Designing an antibody Fv against a pyrimidine/purine nucleoside phosphorylase

The target is pyrimidine/purine nucleoside phosphorylase from Sulfurovum sp.

Target sequence: MKQFENVNVELEGNSYFDGAVTSRTVNFPDGSRKTLGFMLPGEYEFGTAAAELMEITSGELDVKLPGSDEWLSIKGGESFNVPADSKFQVKVKRVTDYCCSYL

Starting Fv, numbered sequentially along each chain: VH: QVQLVESGGGVVRPGRSLRLSCAASGFTFSFHGMNWVRQAPGKGLEWVAYINTDGSKKYYRDSVKGRFTISRDDSKNTLYLQMNSLRTEDTAVYYCARLHEMLYDGEIYAERMDVWGLGTTVTVSS VL: DIVMTQSPLSLSVTPGEPASISCRSSQSLLTGKGFSLLDWYLQKPGHSPQLLIYLASDRDSGVPDRFSGSGSGTEYTLKISRVEAEDVGVYYCMQTLQIPYTFGQGTKLEIK

In silico complex, binder last:
Amino acid sequence: MKQFENVNVELEGNSYFDGAVTSRTVNFPDGSRKTLGFMLPGEYEFGTAAAELMEITSGELDVKLPGSDEWLSIKGGESFNVPADSKFQVKVKRVTDYCCSYL
Amino acid sequence: QVQLVESGGGVVRPGRSLRLSCAASGFTFSFHGMNWVRQAPGKGLEWVAYINTDGSKKYYRDSVKGRFTISRDDSKNTLYLQMNSLRTEDTAVYYCARLHEMLYDGEIYAERMDVWGLGTTVTVSS
Amino acid sequence: DIVMTQSPLSLSVTPGEPASISCRSSQSLLTGKGFSLLDWYLQKPGHSPQLLIYLASDRDSGVPDRFSGSGSGTEYTLKISRVEAEDVGVYYCMQTLQIPYTFGQGTKLEIK
Repeated sequence: MKQFENVNVELEGNSYFDGAVTSRTVNFPDGSRKTLGFMLPGEYEFGTAAAELMEITSGELDVKLPGSDEWLSIKGGESFNVPADSKFQVKVKRVTDYCCSYL
Repeated sequence: QVQLVESGGGVVRPGRSLRLSCAASGFTFSFHGMNWVRQAPGKGLEWVAYINTDGSKKYYRDSVKGRFTISRDDSKNTLYLQMNSLRTEDTAVYYCARLHEMLYDGEIYAERMDVWGLGTTVTVSS
Repeated sequence: DIVMTQSPLSLSVTPGEPASISCRSSQSLLTGKGFSLLDWYLQKPGHSPQLLIYLASDRDSGVPDRFSGSGSGTEYTLKISRVEAEDVGVYYCMQTLQIPYTFGQGTKLEIK
């Protein structure tokens, strides 16, 4: 079972889209951070400053990545990368557990 | 294809009521907040009301607060505007518009009305 | 309420020539992260409004690249590098910083 060790977890979480998307920041000793959270079924658009790795722990979504007109099916145990300074769209099909790494 | 179609407009005297409907198709209606925007004859656009995805948040411009009620029925993919105590100043074409939200860099909401209906005309005259 | 003021209110442009429309807000639309919450809409004659620009400078899907938005704080500009006949209509800016959302009074663009 995958877990983080020796990290600081911020007590106050974040809530977006009227509570449909959540995040909680995890800070690592090397100064990097990740966010953990849930997405409820829905359609969302996100913009990136830094490049991101989105890892899906459980659930199911379709993603439309920058520069493509195609929707990709992503299930639990899968991941996708999003370039810096871009936008991507997500169709969440069921409650989805995610980890976002800021690269 | 994404479409919004308003209906229920008409000619009424001041003090009367009308109910506008907006039928949505081509997208998952329950995933989007919705707006009413109006345009008086020869005038500009004026935002009227907003309802979020589950109806828990409703906002109105001050001039219609207490008289207009926005609502939605997701089982029918329909947005409503109940307009009571109508005044001549309410004469306008009424548009429904889908709100699109984007979360930028994890912190900033950007909102835009990305899909608009065809409009329905309300005329309030004595 | 945030007051949005457009100028000019009307302009007449020879096809192929550039056009510029200004929008001024009564308070800053700039967020703490440097983004401006300003949209531009076009209403063609006999049609409902259509989205052109959001976040002051981002074009909506399908909007030709001859349309560009710029500005920050309280001052914003929509430019059309080469006006075409299909660009005729009324252009509106709108702020989304706070409720009530408010539009400018509109700028009517005509062809000479």

Every binding outcome here is computed from predicted structures, and nothing is measured.

1. What does heavy-chain N52→S in CDR-H2 do? Predicted binding is about the same. Asparagine only grazes target D18, and so does the smaller serine, which suggests that little depends on this side chain in the starting pose. Heavy-chain D105 loses its contact with target A49 at no evident cost. The starting design remains the current lead.

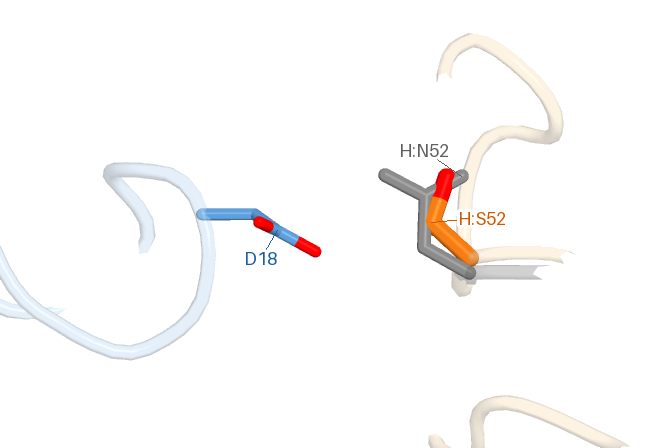
Heavy-chain N52→S near target D18, with the old side chain in gray, the new one in orange and the target in blue. Only one of the repeated predictions is pictured each time, with dashes for its possible hydrogen bonds; a bond that most other predictions lack is treated as absent in the text.

2. How does heavy-chain L103→V in CDR-H3 fare? It is predicted to bind about as well as the current lead and is not kept. Like leucine, valine rests against target Y16, F17 and F46, while its backbone hydrogen-bonds to the backbones of target E45 and G47. Either aliphatic side chain seems to suit this aromatic patch without disturbing the main-chain pairing.

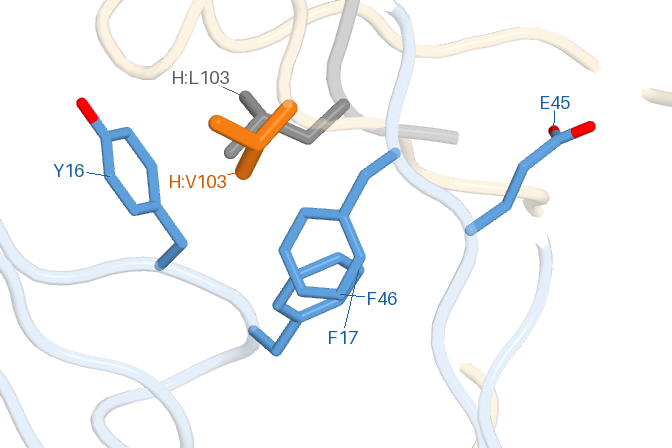
Heavy-chain L103→V with target Y16, F17, E45 and F46.

3. What follows from heavy-chain M102→D in CDR-H3? Predicted binding is far weaker, and the mutation is dropped. Methionine lies against target E45, F46 and K87. The aspartate variant cannot be placed reliably on the target, so its contacts are unknown. A short, charged side chain plausibly gives up nonpolar packing while bringing a negative charge close to target E45.

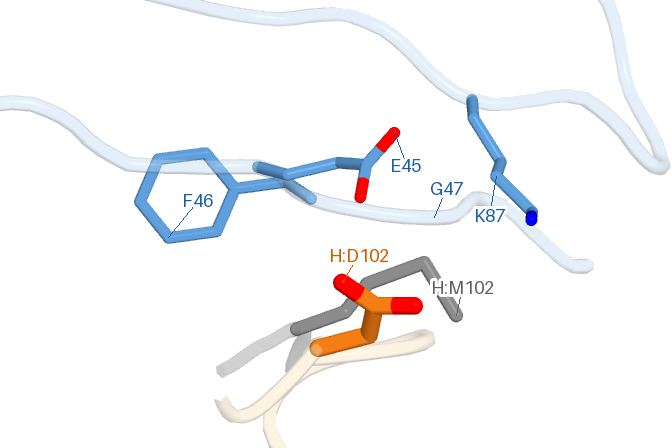
Heavy-chain M102→D with target E45, F46, G47 and K87.

4. What happens with heavy-chain G106→D in CDR-H3? The design is predicted to bind far better and becomes the current lead. Glycine offers target Y16 only a backbone hydrogen bond. Aspartate keeps that bond, adds one through its side chain and presses against the tyrosine. Tyrosine has both a ring to lean on and a hydroxyl that can donate to a carboxylate, so this fuller engagement probably explains the gain.

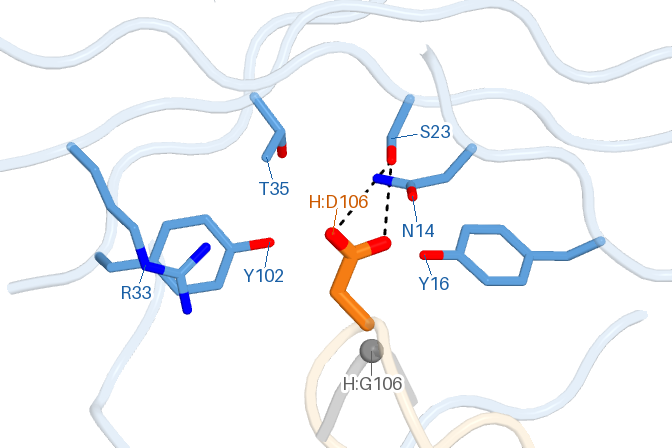
Heavy-chain G106→D with target Y16 and surrounding target residues, including N14, S23, R33 and T35.

5. Does light-chain Y54→E, a framework mutation, make a difference? Predicted binding is essentially unchanged, so the current lead stands. Tyrosine leans on target K87, whereas glutamate forms a salt bridge with it. Among other shifts, heavy-chain Y104 exchanges target T48 and A49 for target K87. The charge pair may simply be worth about as much as the packing it replaces.

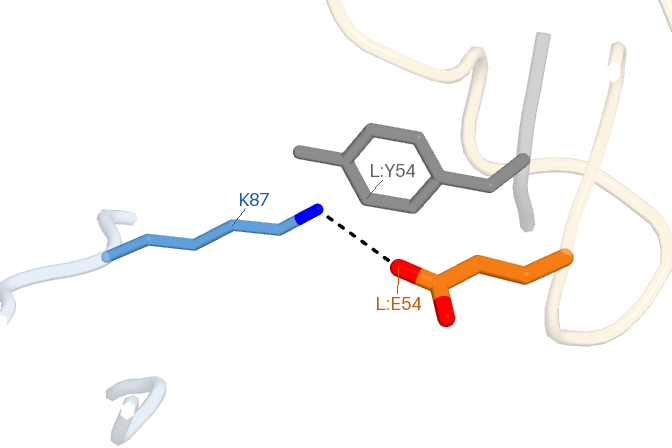
Light-chain Y54→E with target K87.

6. What is the effect of heavy-chain F31→E in CDR-H1? It is predicted to diminish binding and is set aside. Phenylalanine covers target P41, G42 and E43. Glutamate still touches target G42 and hydrogen-bonds to the backbone of target E43, but it also sits close to that residue's negative charge. Repulsion and reduced packing probably outweigh the new bond.

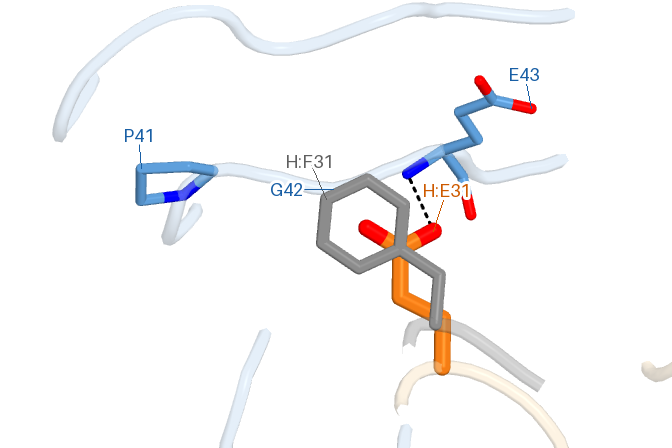
Heavy-chain F31→E with target P41, G42 and E43.

7. How does the design respond to heavy-chain E107→W in CDR-H3? It is predicted to bind worse, so glutamate stays. Both residues merely brush target Y16, and the large indole finds no substantial packing. Heavy-chain E101 also loses touch with target F17, but the contacts do not clearly explain the decline.

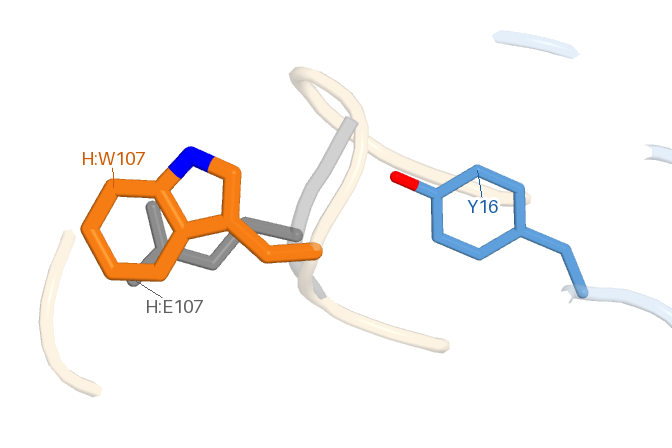
Heavy-chain E107→W with target Y16.

8. What comes of light-chain D58→Q in CDR-L2? Predicted binding is weaker, and the current lead is unchanged. The salt bridge from aspartate to target K87 becomes a hydrogen bond from neutral glutamine. New hydrogen bonds from light-chain Y54 to target K87 and from heavy-chain T28 to target E43 apparently fail to compensate, suggesting that the negative charge matters here.

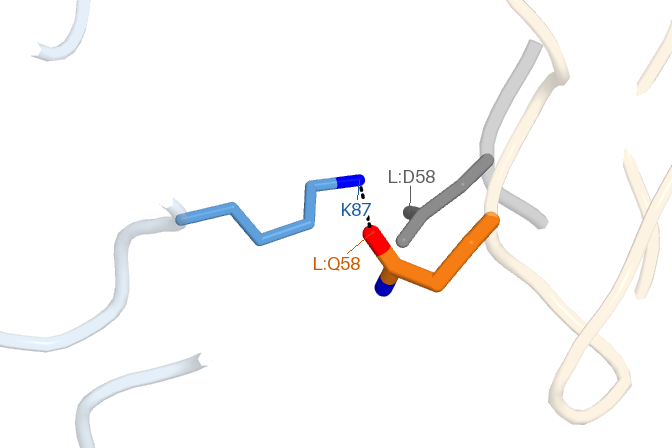
Light-chain D58→Q with target K87.

9. Where does heavy-chain N52→R in CDR-H2 leave the design? The mutation is predicted to diminish binding and is not carried forward. In the current lead, unlike the starting design, asparagine sits against target D18 and hydrogen-bonds to it. Arginine keeps the packing and forms a salt bridge, but heavy-chain D54 now lies near the like charge of target D18. That repulsion, or the difficulty of fitting a long cation here, may outweigh the bridge.

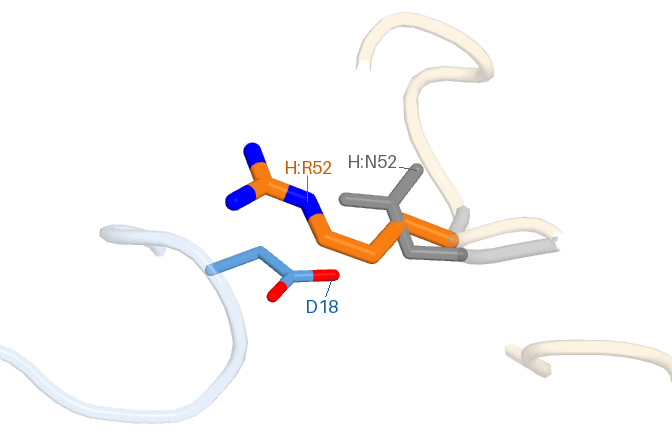
Heavy-chain N52→R with target D18.

10. What do heavy-chain H100→S and E101→Q do together in CDR-H3? The pair is predicted to bind worse, and neither mutation is kept. Histidine hydrogen-bonds to target E45, while serine makes no consistent target contact. At heavy-chain position 101, glutamine touches target F17 just as glutamate does. The lost histidine bond is a plausible cause, but other contacts also shift, and neither mutation is tested alone.

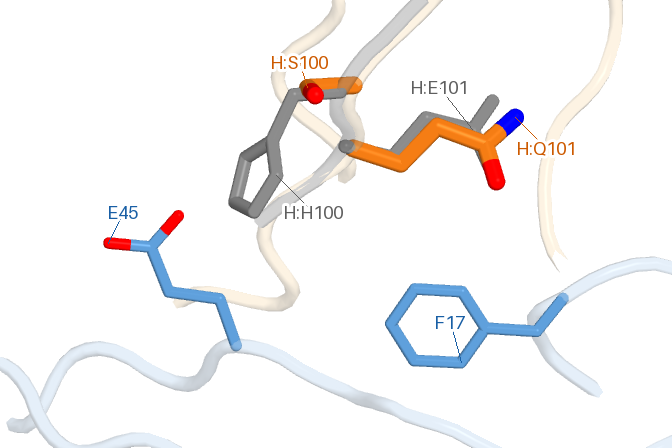
Heavy-chain H100→S and E101→Q with target F17 and E45.

11. How do heavy-chain M102→Y and Y104→S in CDR-H3 compare with the current lead? Predicted binding is about level, and the pair is not adopted. The new tyrosine keeps methionine's contacts with target E45, F46 and K87 and adds target G47. Serine only skims target G47, where the old tyrosine spans target G47, T48 and A49. A gain may offset a loss, or both mutations may be nearly neutral.

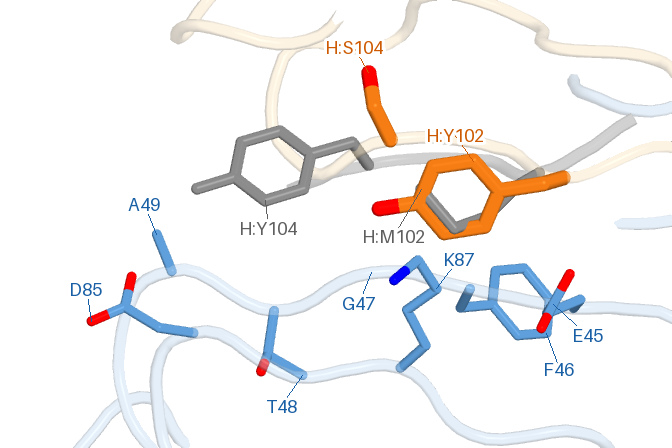
Heavy-chain M102→Y and Y104→S with target E45 through A49, D85 and K87.

12. Does heavy-chain K57→R in CDR-H2 change anything? The variant is predicted to bind much as before, so lysine stays. Both side chains form a salt bridge with target D18. Despite small shifts elsewhere, either long, positive residue appears able to do this job.

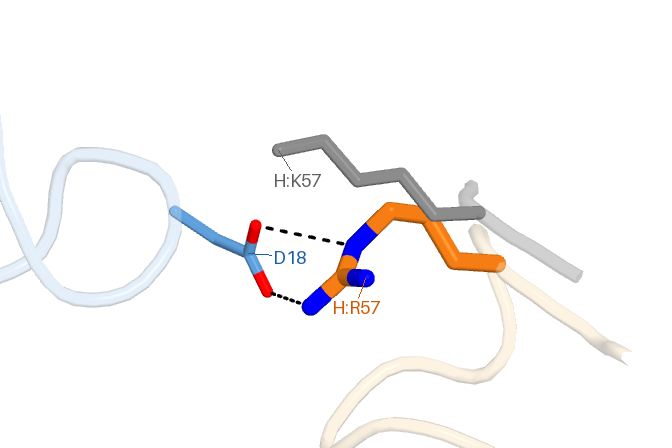
Heavy-chain K57→R with target D18.

13. What results from light-chain D58→Y in CDR-L2? Predicted binding is weaker, and the mutation is discarded. The salt bridge to target K87 disappears, and tyrosine finds no lasting partner on the target. Glutamine and tyrosine differ greatly in shape, yet both remove the charge and both fall short, which strengthens the case for an acid at this position.

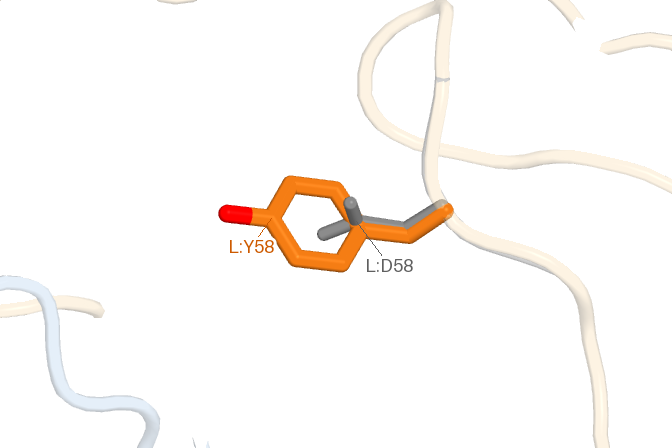
Light-chain D58→Y, with the old binder laid onto the new pose and no target residue close enough to draw.

14. How does heavy-chain T53→N in CDR-H2 turn out? It is predicted to bind worse, so threonine is retained. Threonine hydrogen-bonds to target D18, whereas asparagine hardly reaches it. Heavy-chain N52 also stops packing against that aspartate. An amide can donate a hydrogen bond too, so the likely issue is geometry, with threonine's hydroxyl better placed.

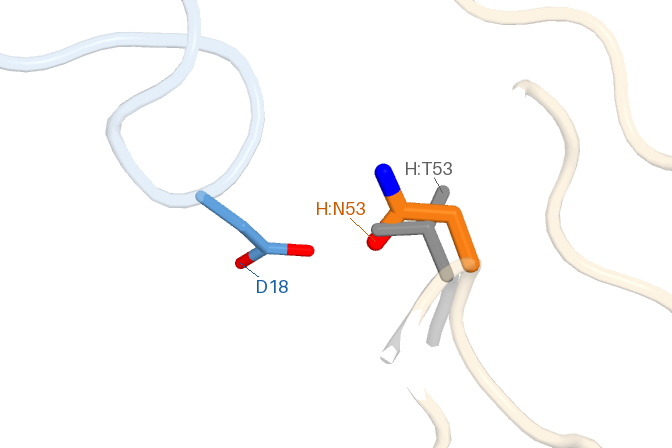
Heavy-chain T53→N with target D18.

15. What about heavy-chain N52→K in CDR-H2? It is predicted to diminish binding, and the current lead stands. Like arginine, lysine stays against target D18 and replaces the hydrogen bond with a salt bridge. This time no close approach of heavy-chain D54 to target D18 appears, so that repulsion cannot explain both results. With serine tolerated in the starting design, the position seems to prefer a compact, neutral polar residue.

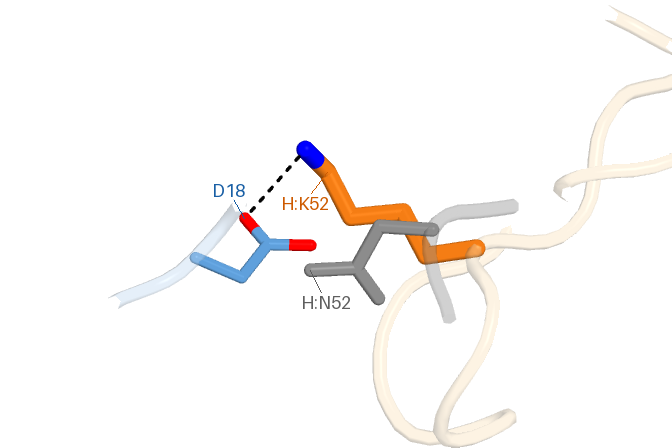
Heavy-chain N52→K with target D18.

16. What does heavy-chain Y109→I in CDR-H3 do? Predicted binding is slightly stronger, and this design, which also carries heavy-chain G106→D, becomes the current lead. Just before the mutation, tyrosine contacts only target F17, while isoleucine nestles against both target Y16 and F17. The branched hydrocarbon may fit these rings a little better, although a new hydrogen bond from heavy-chain T28 to target E43 could also contribute.

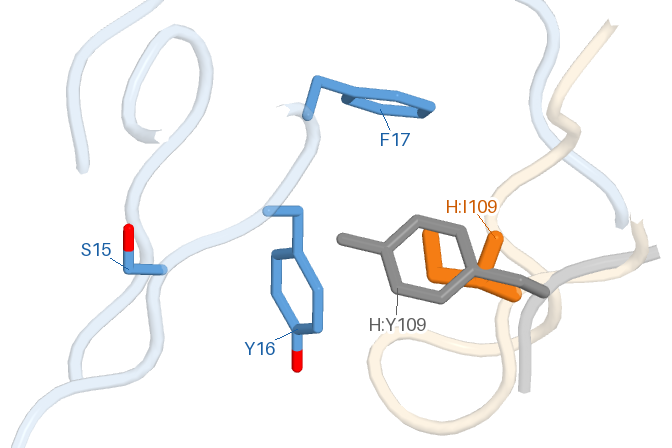
Heavy-chain Y109→I with target S15, Y16 and F17.

17. What happens when heavy-chain H32→Y in CDR-H1 is paired with heavy-chain D54→S in CDR-H2? Together they are predicted to boost binding, and both enter the current lead. Neither old residue holds a steady target contact. Tyrosine now lies against target E43 and hydrogen-bonds to it, and serine hydrogen-bonds to target D18. Elsewhere, heavy-chain I108 reaches target F17, while heavy-chain D105 loses its backbone bond to target G47. Hydroxyls suit these carboxylates, and removing an acid near target D18 may help, but neither mutation can be credited alone.

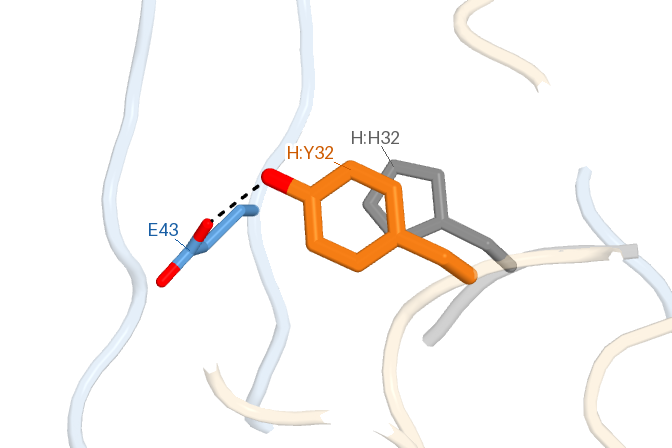
Heavy-chain H32→Y with target E43.

The best design overall carries heavy-chain H32→Y, D54→S, G106→D and Y109→I, with the light chain unchanged. It is predicted to bind far better than the starting design, and its interface is modelled with confidence.

Final sequence: VH: QVQLVESGGGVVRPGRSLRLSCAASGFTFSFYGMNWVRQAPGKGLEWVAYINTSGSKKYYRDSVKGRFTISRDDSKNTLYLQMNSLRTEDTAVYYCARLHEMLYDDEIIAERMDVWGLGTTVTVSS VL: DIVMTQSPLSLSVTPGEPASISCRSSQSLLTGKGFSLLDWYLQKPGHSPQLLIYLASDRDSGVPDRFSGSGSGTEYTLKISRVEAEDVGVYYCMQTLQIPYTFGQGTKLEIK

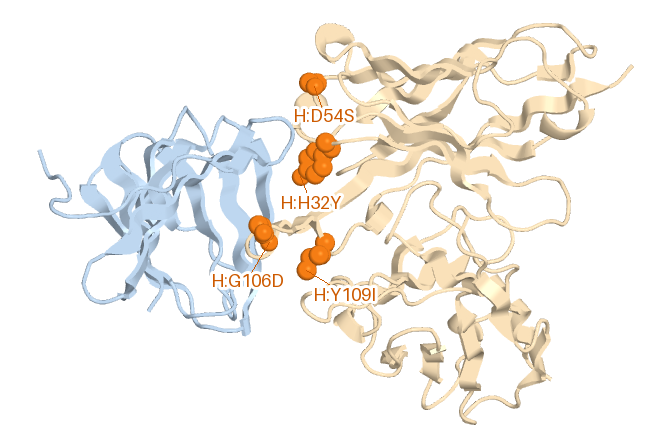
The whole final complex, with the target in pale blue, the binder in pale orange and the side chains that differ from the start as orange spheres.

What does this target want from a binder? The predictions favor a CDR-H3 that pairs its backbone with the target strand at E45 and G47 and covers the nearby aromatic residues. Heavy-chain L103 does both, and valine serves about equally well. Heavy-chain position 102 appears to need a sizeable uncharged side chain, such as methionine or perhaps tyrosine, and heavy-chain Y104 extends the packing to target T48 and A49. The largest predicted gain comes from aspartate at heavy-chain position 106, against target Y16. Heavy-chain I108 covers target F17. Isoleucine at heavy-chain position 109 is slightly favored, although its contacts do not persist in the final model.

Around that core, the predictions favor an aromatic heavy-chain F31 over target P41 to E43 and well-placed hydrogen-bond donors facing the target's acids. In the final model, heavy-chain Y32 meets target E43, and heavy-chain S54 and S56 meet target D18. Earlier comparisons also support keeping heavy-chain N52 and T53. Salt bridges join heavy-chain R112, which no trial varies, to target E45, and light-chain D58 to target K87, where light-chain Y54 adds a hydrogen bond.

The predictions argue against an acid at heavy-chain position 31 or 102, a long cation at heavy-chain position 52, asparagine at heavy-chain position 53, tryptophan at heavy-chain position 107, the heavy-chain H100→S and E101→Q pair, and loss of the charge at light-chain position 58. A new salt bridge is not enough by itself: those introduced at light-chain position 54 and heavy-chain position 52 leave predicted binding level or weaker.